# Nanobody mutations against FabZ

The target was 3-hydroxyacyl-[acyl-carrier-protein] dehydratase FabZ from Rhodanobacteraceae.

Target sequence: MTDTASFVRPLRFDANHPSFAGHFPGRPIVAGVLMLEQAAEALRTWRGLGVRQVIDAKFLAPLLPDEDARVELDALGGRRYRFVVRRDDDVLVKGTLEASE

Starting nanobody, numbered sequentially along the chain: EVQLVESGGRLVRTGGSLRLSCAASGLTFSEYNVSWFRQAPGKEREVVADISGSGKDTWHADFVKGRFTISRDNAKNTVYLQMNSLKPEDTAVYYCARAVYMFGPTPDHWGQGTQVTVSS

The predicted pose of the binder on its target:
């Protein structure tokens, strides 16, 4: 049994991304739900799996336009996967996904 | 549970300086961004500054840039707001807050506030 299985995928929203419209003049941010969507896409890329549900999520910090971040996934056993979206040393979003069959 | 307690607010003269503290308890302090907000009489709360969990990323509103500096000491579970070159317009109750960022910045825990009054 491997002791871990993990996957890392780069993440970046350029300044022209339409989600920034109406999000605080002078302080555009990437909302946490967009980063969660990228975690789900990372699972599809890595394992070919969809997400049945989000078991838990914490939305700790925003991502700014043109910042480099990454999605990190770890298999927890069964259909559960831990996800972390990280920028340098800071966790932006983290939680647990349950994959569909 | 999360508790946030502000301190350090007082009366100061125009041009003076203050340091506000926000002590956190009952939480994993170093995981969260913490923000300072202020609310002047008759106005809505407005965000003043924000700091990441690691302390490496900060943001300051334009109306305080060059005058206020946010920082944190995770060993003491404390976030600071150093306020220099104070103006009467800075008179407000100052709150520290933890926000969540699901759809946008949404404070989910607030301190009780500390009053800063800047006299001419």
């Amino acid at each position: 049994m491997t002791d871990t299985a993990s996957f890392v995928r780069p993440l970046r929203f350029d300044a022209n991304h339409p989600s920034f419209a109406g999000h605080f003049p002078g302080r555009p941010i990437v909302a946490g739900v967009l980063m969660l969507e990228q975690a789900a896409e990372a699972l599809r890329t890595w394992r070919g799996l969809g997400v049945r549900q989000v078991i838990d999520a914490k939305f700790l910090a925003p991502l700014l336009p043109d910042e480099d971040a990454r999605v990190e996934l770890d298999a927890l056993g069964g259909r559960r996967y831990r996800f972390v979206v990280r920028r340098d040393d800071d966790v932006l979003v983290k939680g647990t996904l349950e994959a569909s069959e | 549970e999360v508790q946030l307690v502000e301190s350090g607010g007082r009366l100061v003269r125009t041009g003076g300086s203050l340091r506000l503290s926000c002590a956190a308890s009952g939480l994993t302090f170093s995981e969260y961004n913490v923000s300072w907000f202020r609310q002047a009489p008759g106005k809505e709360r407005e965000v003043v500054a924000d700091i990441s969990g690691s302390g490496k990323d900060t943001w300051h509103a334009d109306f305080v840039k060059g005058r206020f500096t946010i920082s944190r000491d995770n060993a003491k579970n404390t976030v600071y707001l150093q306020m220099n070159s104070l103006k009467p317009e800075d008179t407000a109750v100052y709150y520290c807050a933890r926000a969540v960022y699901m759809f946008g910045p949404t404070p989910d825990h607030w301190g009780q506030g500390t009053q800063v009054t800047v006299s001419s």

All structures and outcomes here were predicted rather than measured, and real binding may differ.

## Trial 1: Asp57 to Lys

Mutating binder Asp57 to Lys in CDR2 was predicted to improve binding. The aspartate had formed a salt bridge with target Arg87 but lay near the target's acidic Glu67 and Asp90. Lysine paired with Glu67 and rested against Arg87, probably turning repulsion into attraction. Lys57 was carried forward.

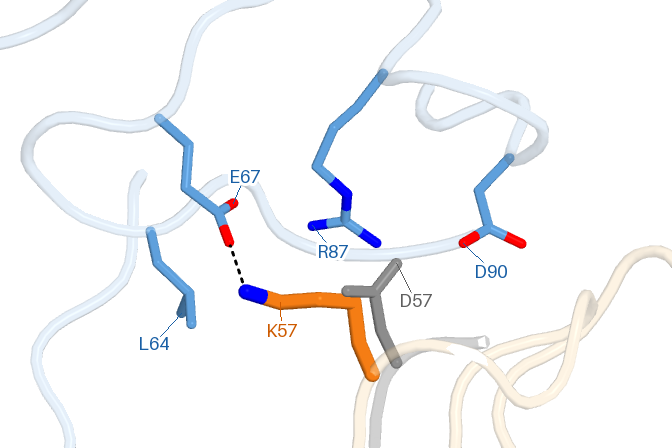
Asp57 to Lys, with the old side chain gray, the new one orange, and target Leu64, Glu67, Arg87 and Asp90 blue. These views use one predicted model apiece and draw its polar contacts as dashes; only those that persist from model to model count as bonds in the text.

## Trial 2: Asn33 to Gly

With Asn33 to Gly in CDR1, the modelled interface deteriorated sharply. Asparagine had packed against target Ala61, whereas the variant could not be placed reliably. Glycine may have both removed packing and loosened the loop. Asn33 stayed.

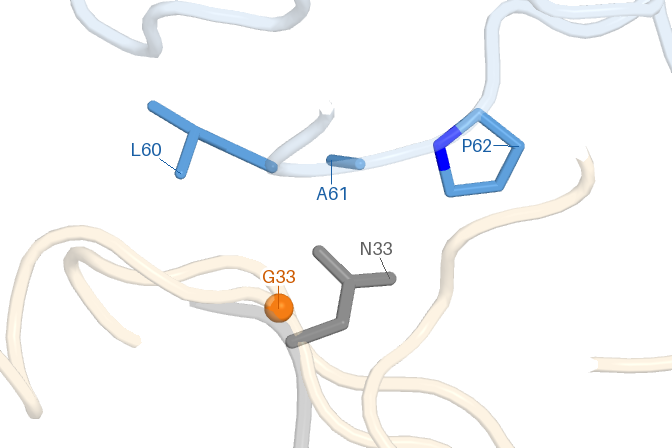
Asn33 to Gly beside target Leu60, Ala61 and Pro62.

## Trial 3: Met102 to Ala

Met102 to Ala in CDR3 left predicted binding about the same. Alanine lost the packing against target Val33 but kept the backbone hydrogen bonds to target Gly32 and Val33 and the contact with Phe59. The main chain apparently mattered more than side-chain length. The mutation was not adopted.

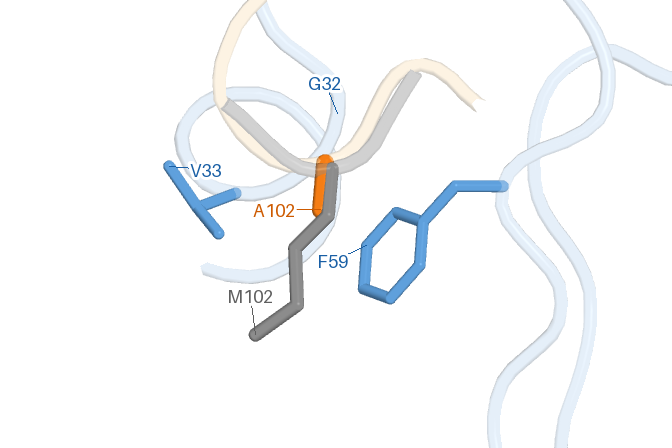
Met102 to Ala with target Gly32, Val33 and Phe59.

## Trial 4: Gly53 to Pro

Gly53 to Pro in CDR2 made the modelled interaction stronger. Glycine had only grazed target Asp90, while proline packed against both it and target Ala61, perhaps also stiffening the loop. Binder Glu31 gained a salt bridge to target Lys58, Asn33 a backbone hydrogen bond to target Leu60, and Lys56 packing against target Asp89, although Asp50 stopped packing against target Arg27. Pro53 was kept.

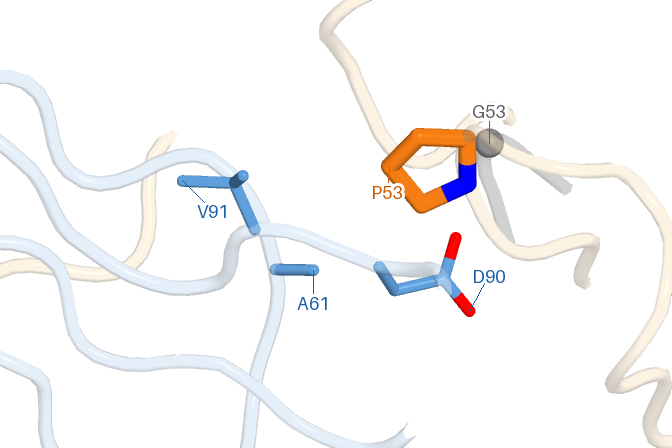
Gly53 to Pro near target Ala61, Asp90 and Val91.

## Trial 5: Pro53 to Met

Binder Pro53 to Met was far inferior by the score to the best design so far. Proline's fit against target Ala61 and Asp90 gave way to an uncertain binding mode, suggesting that a long, flexible side chain did not suit this spot. Pro53 remained.

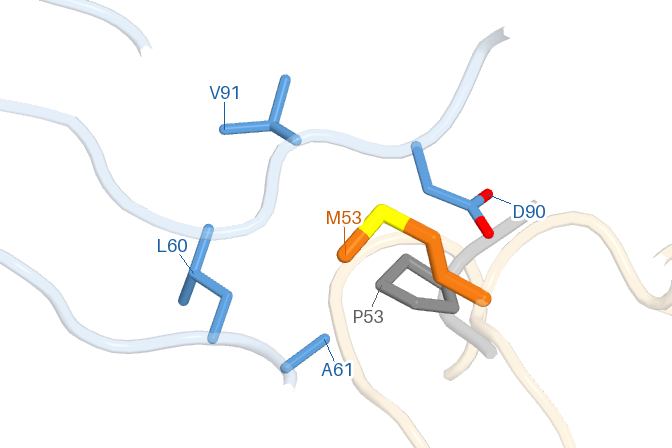
Pro53 to Met with target Leu60, Ala61, Asp90 and Val91.

## Trial 6: Tyr101 to Arg

Tyr101 to Arg in CDR3 was predicted to impair binding severely. Tyrosine had lain against target Leu60, Ala61 and Pro62, with backbone hydrogen bonds to Gly32 and Phe59. No dependable complex emerged with arginine, whose charge probably suited this nonpolar patch poorly. Tyr101 was retained.

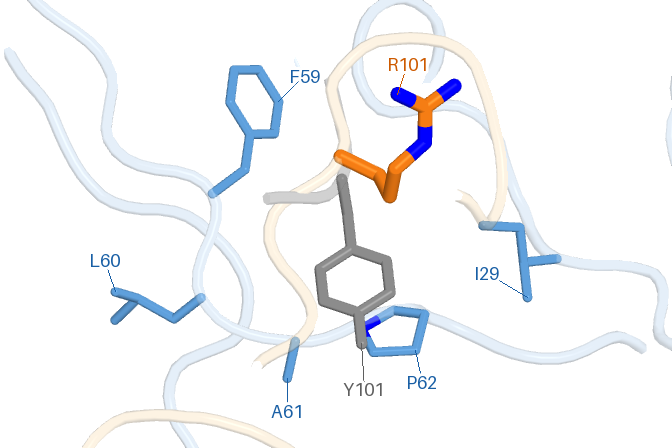
Tyr101 to Arg among target Ile29, Phe59, Leu60, Ala61 and Pro62.

## Trial 7: Tyr32 to Trp

The CDR1 mutation Tyr32 to Trp improved the modelled interface. Both rings packed against target Leu60, so the contacts alone did not explain the gain, though the larger indole may have covered the leucine better. Trp32 joined the design.

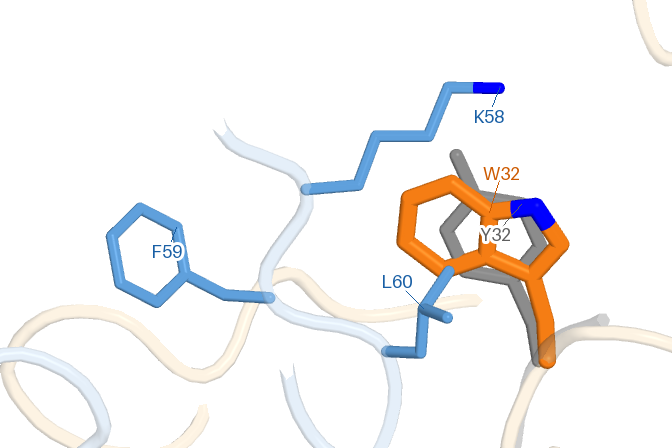
Tyr32 to Trp beside target Lys58, Phe59 and Leu60.

## Trial 8: Phe103 to Trp

Phe103 to Trp in CDR3 made little difference by the score. Either ring rested on target Val33, and the extra bulk found no new partner. The design kept Phe103.

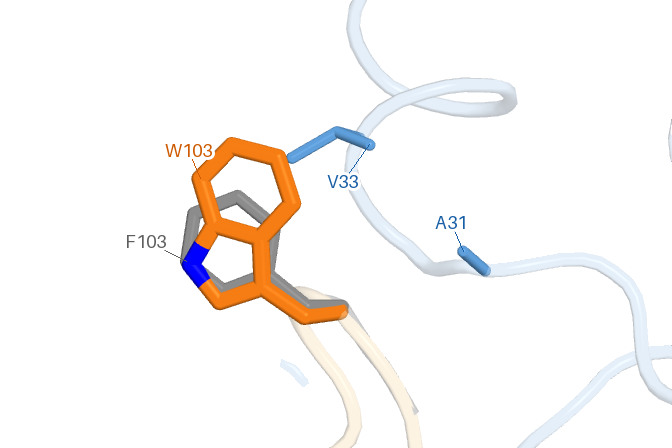
Phe103 to Trp near target Ala31 and Val33.

## Trial 9: Trp59 to Glu

Trp59 to Glu in CDR2 was superior by the score. Tryptophan had packed against target Arg27; glutamate kept that contact, added a salt bridge to it and reached target Phe24. In the binder framework, Phe37 now met target His23, and Val47 met both His23 and Phe24. Binder Asp50 lost its salt bridge to Arg27, and binder Pro105 left Phe24. The new charge pair and framework packing plausibly outweighed those losses. Glu59 was carried forward.

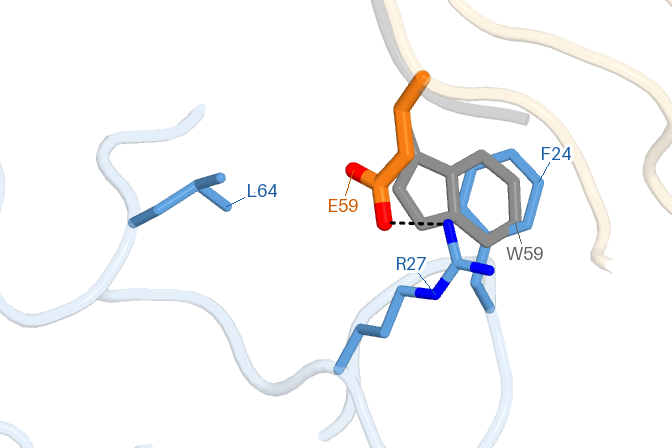
Trp59 to Glu with target Phe24, Arg27 and Leu64.

## Trial 10: Glu31 to Gln

After Glu31 to Gln in CDR1, the modelled interaction became much weaker. Glutamate had formed salt bridges with target Lys58 and Lys94, and the variant had no trustworthy placement. Since glutamine is similar in size but neutral, the lost charge was the likely cause. Glu31 stayed.

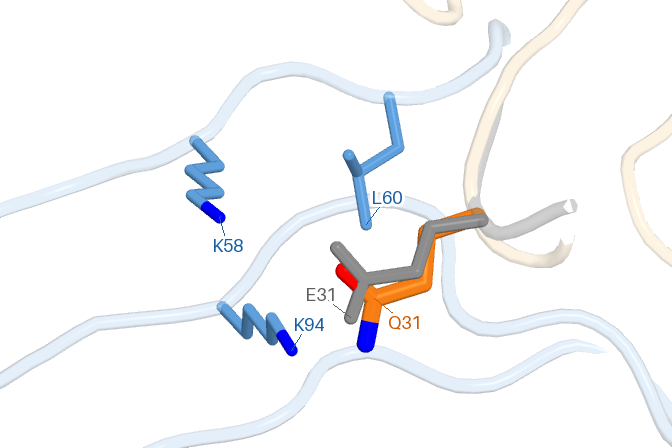
Glu31 to Gln, laid onto the earlier design's pose, with target Lys58, Leu60 and Lys94.

## Trial 11: Gly104 to Asp

Changing Gly104 to Asp in CDR3 was predicted to impair binding greatly. Glycine had made only glancing contact with target Ala21, Ile29 and Ala31. With aspartate the complex was uncertain, perhaps because a carboxylate crowded these nonpolar residues or the loop needed glycine's flexibility. The mutation was dropped.

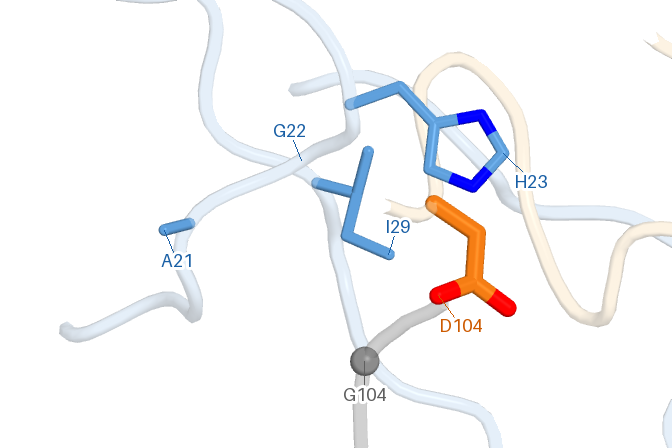
Gly104 to Asp, overlaid on the earlier pose, near target Ala21, Gly22, His23 and Ile29.

## Trial 12: Tyr101 to Arg

Tyr101 to Arg, now in a binder carrying Trp32 and Glu59, was again far inferior by the score. Tyrosine had by then packed along target Phe59 through Pro62, and arginine gave no reliable arrangement. The intervening gains evidently could not compensate, and Tyr101 remained.

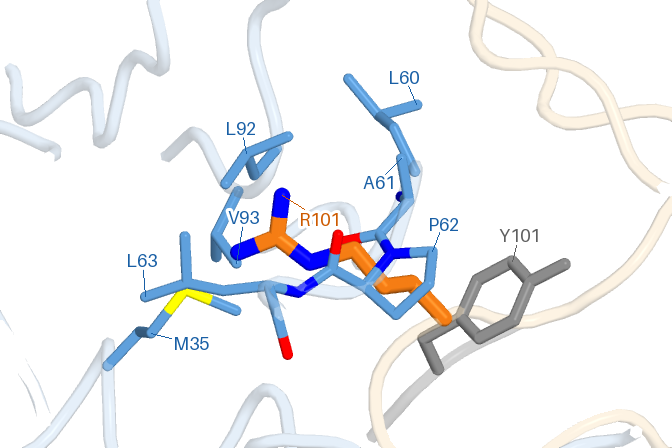
Tyr101 to Arg, superimposed on the earlier pose, with target residues including Leu60, Ala61 and Pro62.

## Trial 13: Tyr101 to Phe

With binder Tyr101 to Phe, the modelled interface deteriorated markedly. Phenylalanine touched target Ile29, Ala61 and Pro62, but lost the packing against Phe59 and Leu60 and the backbone hydrogen bonds to Gly32 and Phe59. Binder Phe37 and Val47 also left target His23, and binder Asp50 left target Phe24. The hydroxyl had no identified hydrogen-bond partner, but may have helped seat the ring and loop. Tyrosine was kept.

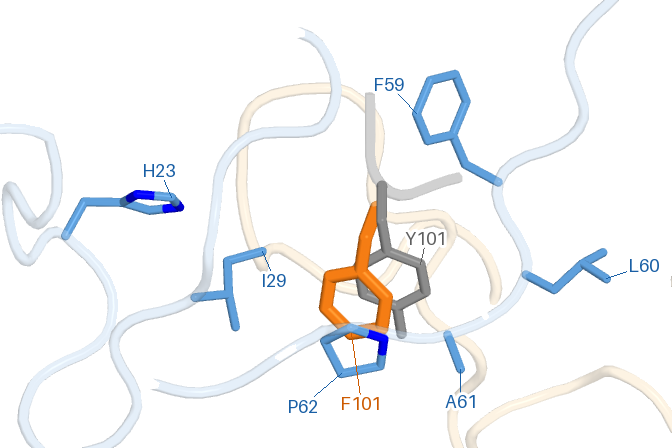
Tyr101 to Phe among target His23, Ile29, Phe59, Leu60, Ala61 and Pro62.

## Trial 14: Glu31 to Val

Binder Glu31 to Val greatly weakened the modelled interaction. Valine could not pair with target Lys58 and Lys94, and the binder's position became uncertain. As with glutamine, this pointed to a need for negative charge, and Glu31 was retained.

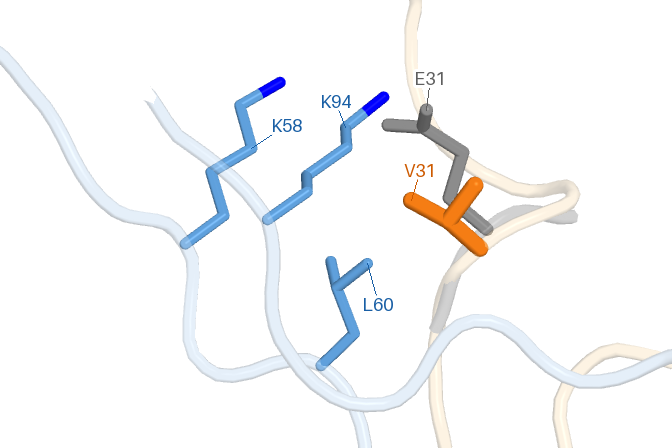
Glu31 to Val, placed on the earlier pose, beside target Lys58, Leu60 and Lys94.

## Trial 15: Asn33 to Ile

Mutating binder Asn33 to Ile was predicted to impair binding substantially. Asparagine had made a backbone hydrogen bond to target Leu60 and nestled against Ala61 and Pro62. Isoleucine yielded no convincing complex, possibly because its branched side chain disturbed that close fit. With glycine also disfavored, asparagine's shape and polarity seemed important, and it stayed.

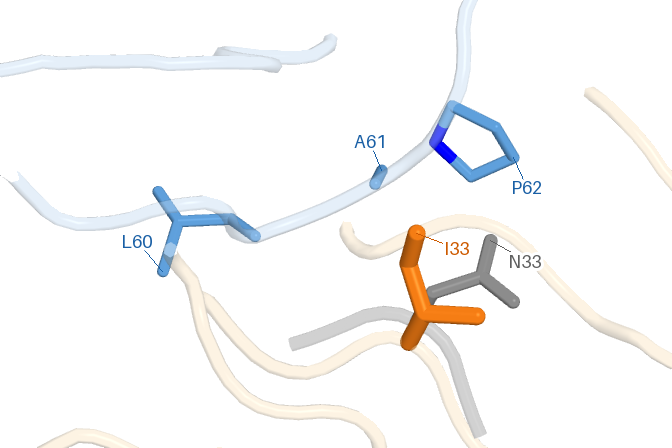
Asn33 to Ile, overlaid on the earlier pose, with target Leu60, Ala61 and Pro62.

## Trial 16: Ser54 to Tyr

Ser54 to Tyr in CDR2 proved much inferior by the score. Serine had touched target Asp89 and hydrogen-bonded to Asp90 through both backbone and side chain. The variant could not be positioned with confidence; tyrosine was probably too bulky to reproduce those bonds. Ser54 remained.

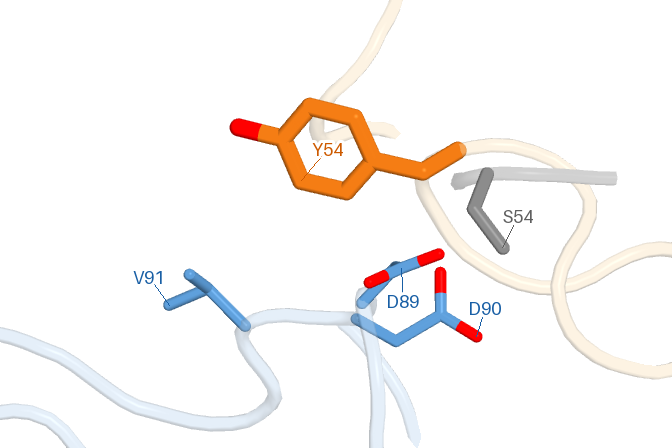
Ser54 to Tyr, laid onto the earlier pose, near target Asp89, Asp90 and Val91.

## Trial 17: Glu31 to Asp

Binder Glu31 to Asp left the modelled interaction essentially unchanged. The shorter acid lost the salt bridges to target Lys58 and Lys94 and only brushed Leu60 and Lys94. Set against glutamine and valine, this suggested that negative charge near the lysines mattered more than direct pairing. The best design so far kept Glu31.

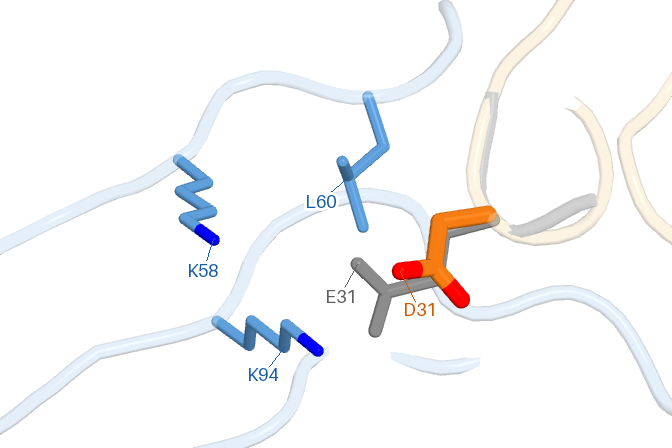
Glu31 to Asp beside target Lys58, Leu60 and Lys94.

## Trial 18: Gly55 to Lys

Gly55 to Lys in CDR2 was predicted to impair binding heavily. Neither residue touched the target consistently, so direct contacts offered no explanation. Binder Pro53 lost its packing against target Ala61 while binder Pro105 gained contact with target Ile29, hinting that the loop's shape depended on glycine. Gly55 was retained.

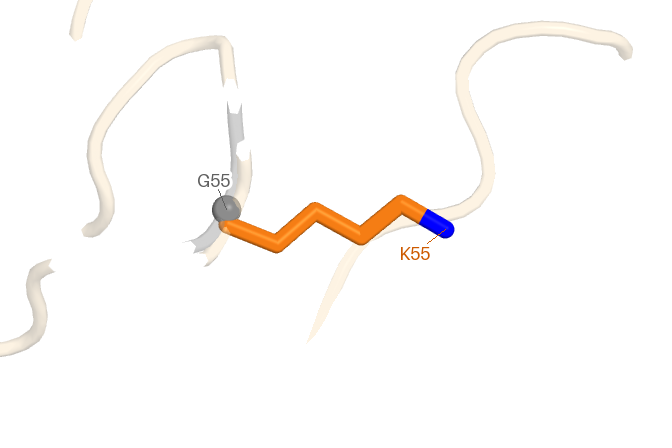
Gly55 to Lys, with no target residue near enough to be drawn.

## Trial 19: Pro105 to Leu

Following Pro105 to Leu in CDR3, the modelled interface deteriorated steeply. Proline had lain against target Gly22 and His23, whereas leucine held only His23. Binder Tyr101 gained contact with target Ile29, but binder Phe37 lost His23. Proline's rigidity may have organized this side of the interface, and the mutation was discarded.

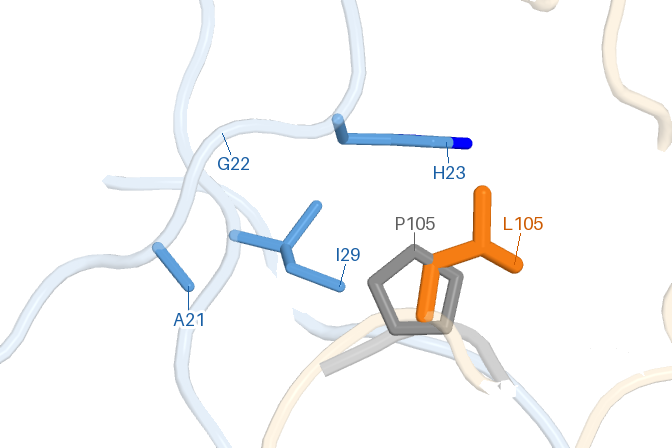
Pro105 to Leu near target Ala21, Gly22, His23 and Ile29.

## The final design

The best design overall came from trial 9 and combined Tyr32 to Trp, Gly53 to Pro, Asp57 to Lys and Trp59 to Glu. It was far superior to the start by the score, and its interface was predicted with confidence.

Final sequence: EVQLVESGGRLVRTGGSLRLSCAASGLTFSEWNVSWFRQAPGKEREVVADISPSGKKTEHADFVKGRFTISRDNAKNTVYLQMNSLKPEDTAVYYCARAVYMFGPTPDHWGQGTQVTVSS

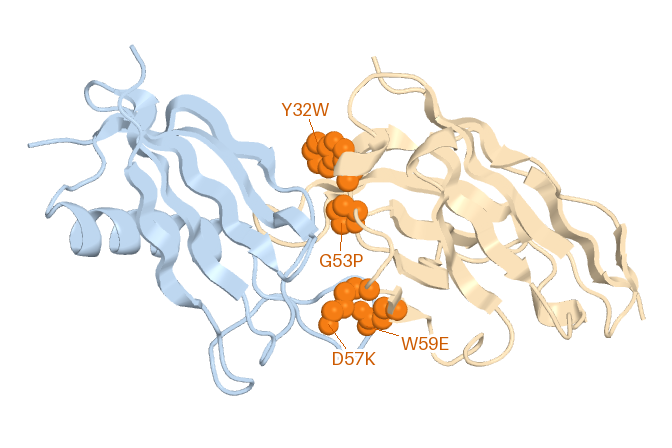
The final complex, with the target pale blue, the binder pale orange and the side chains that differ from the start as orange spheres.

## What this target wants from a binder

The predictions favored close packing along target Phe59 to Pro62, supplied by binder Trp32, Asn33, Pro53 and Tyr101, with backbone hydrogen bonds from positions 33, 101 and 102. Binder Phe37, Val47, Asp50 and Pro105 covered the target loop around His23. Position 102 tolerated alanine, and 103 a larger aromatic ring.

They also favored complementary charge: an acid at binder 31 near target Lys58 and Lys94, lysine at 57 facing target Glu67, and glutamate at 59 facing target Arg27. A small hydrogen-bonding serine at 54 suited target Asp90.

In the binder, the predictions disfavored neutral replacements at 31, glycine or isoleucine at 33, bulky residues at 53 and 54, and arginine or even phenylalanine at 101. Charged replacements for Gly55 and Gly104 and leucine for Pro105 also fared poorly, suggesting that residues which shape a loop can matter even when they touch the target little.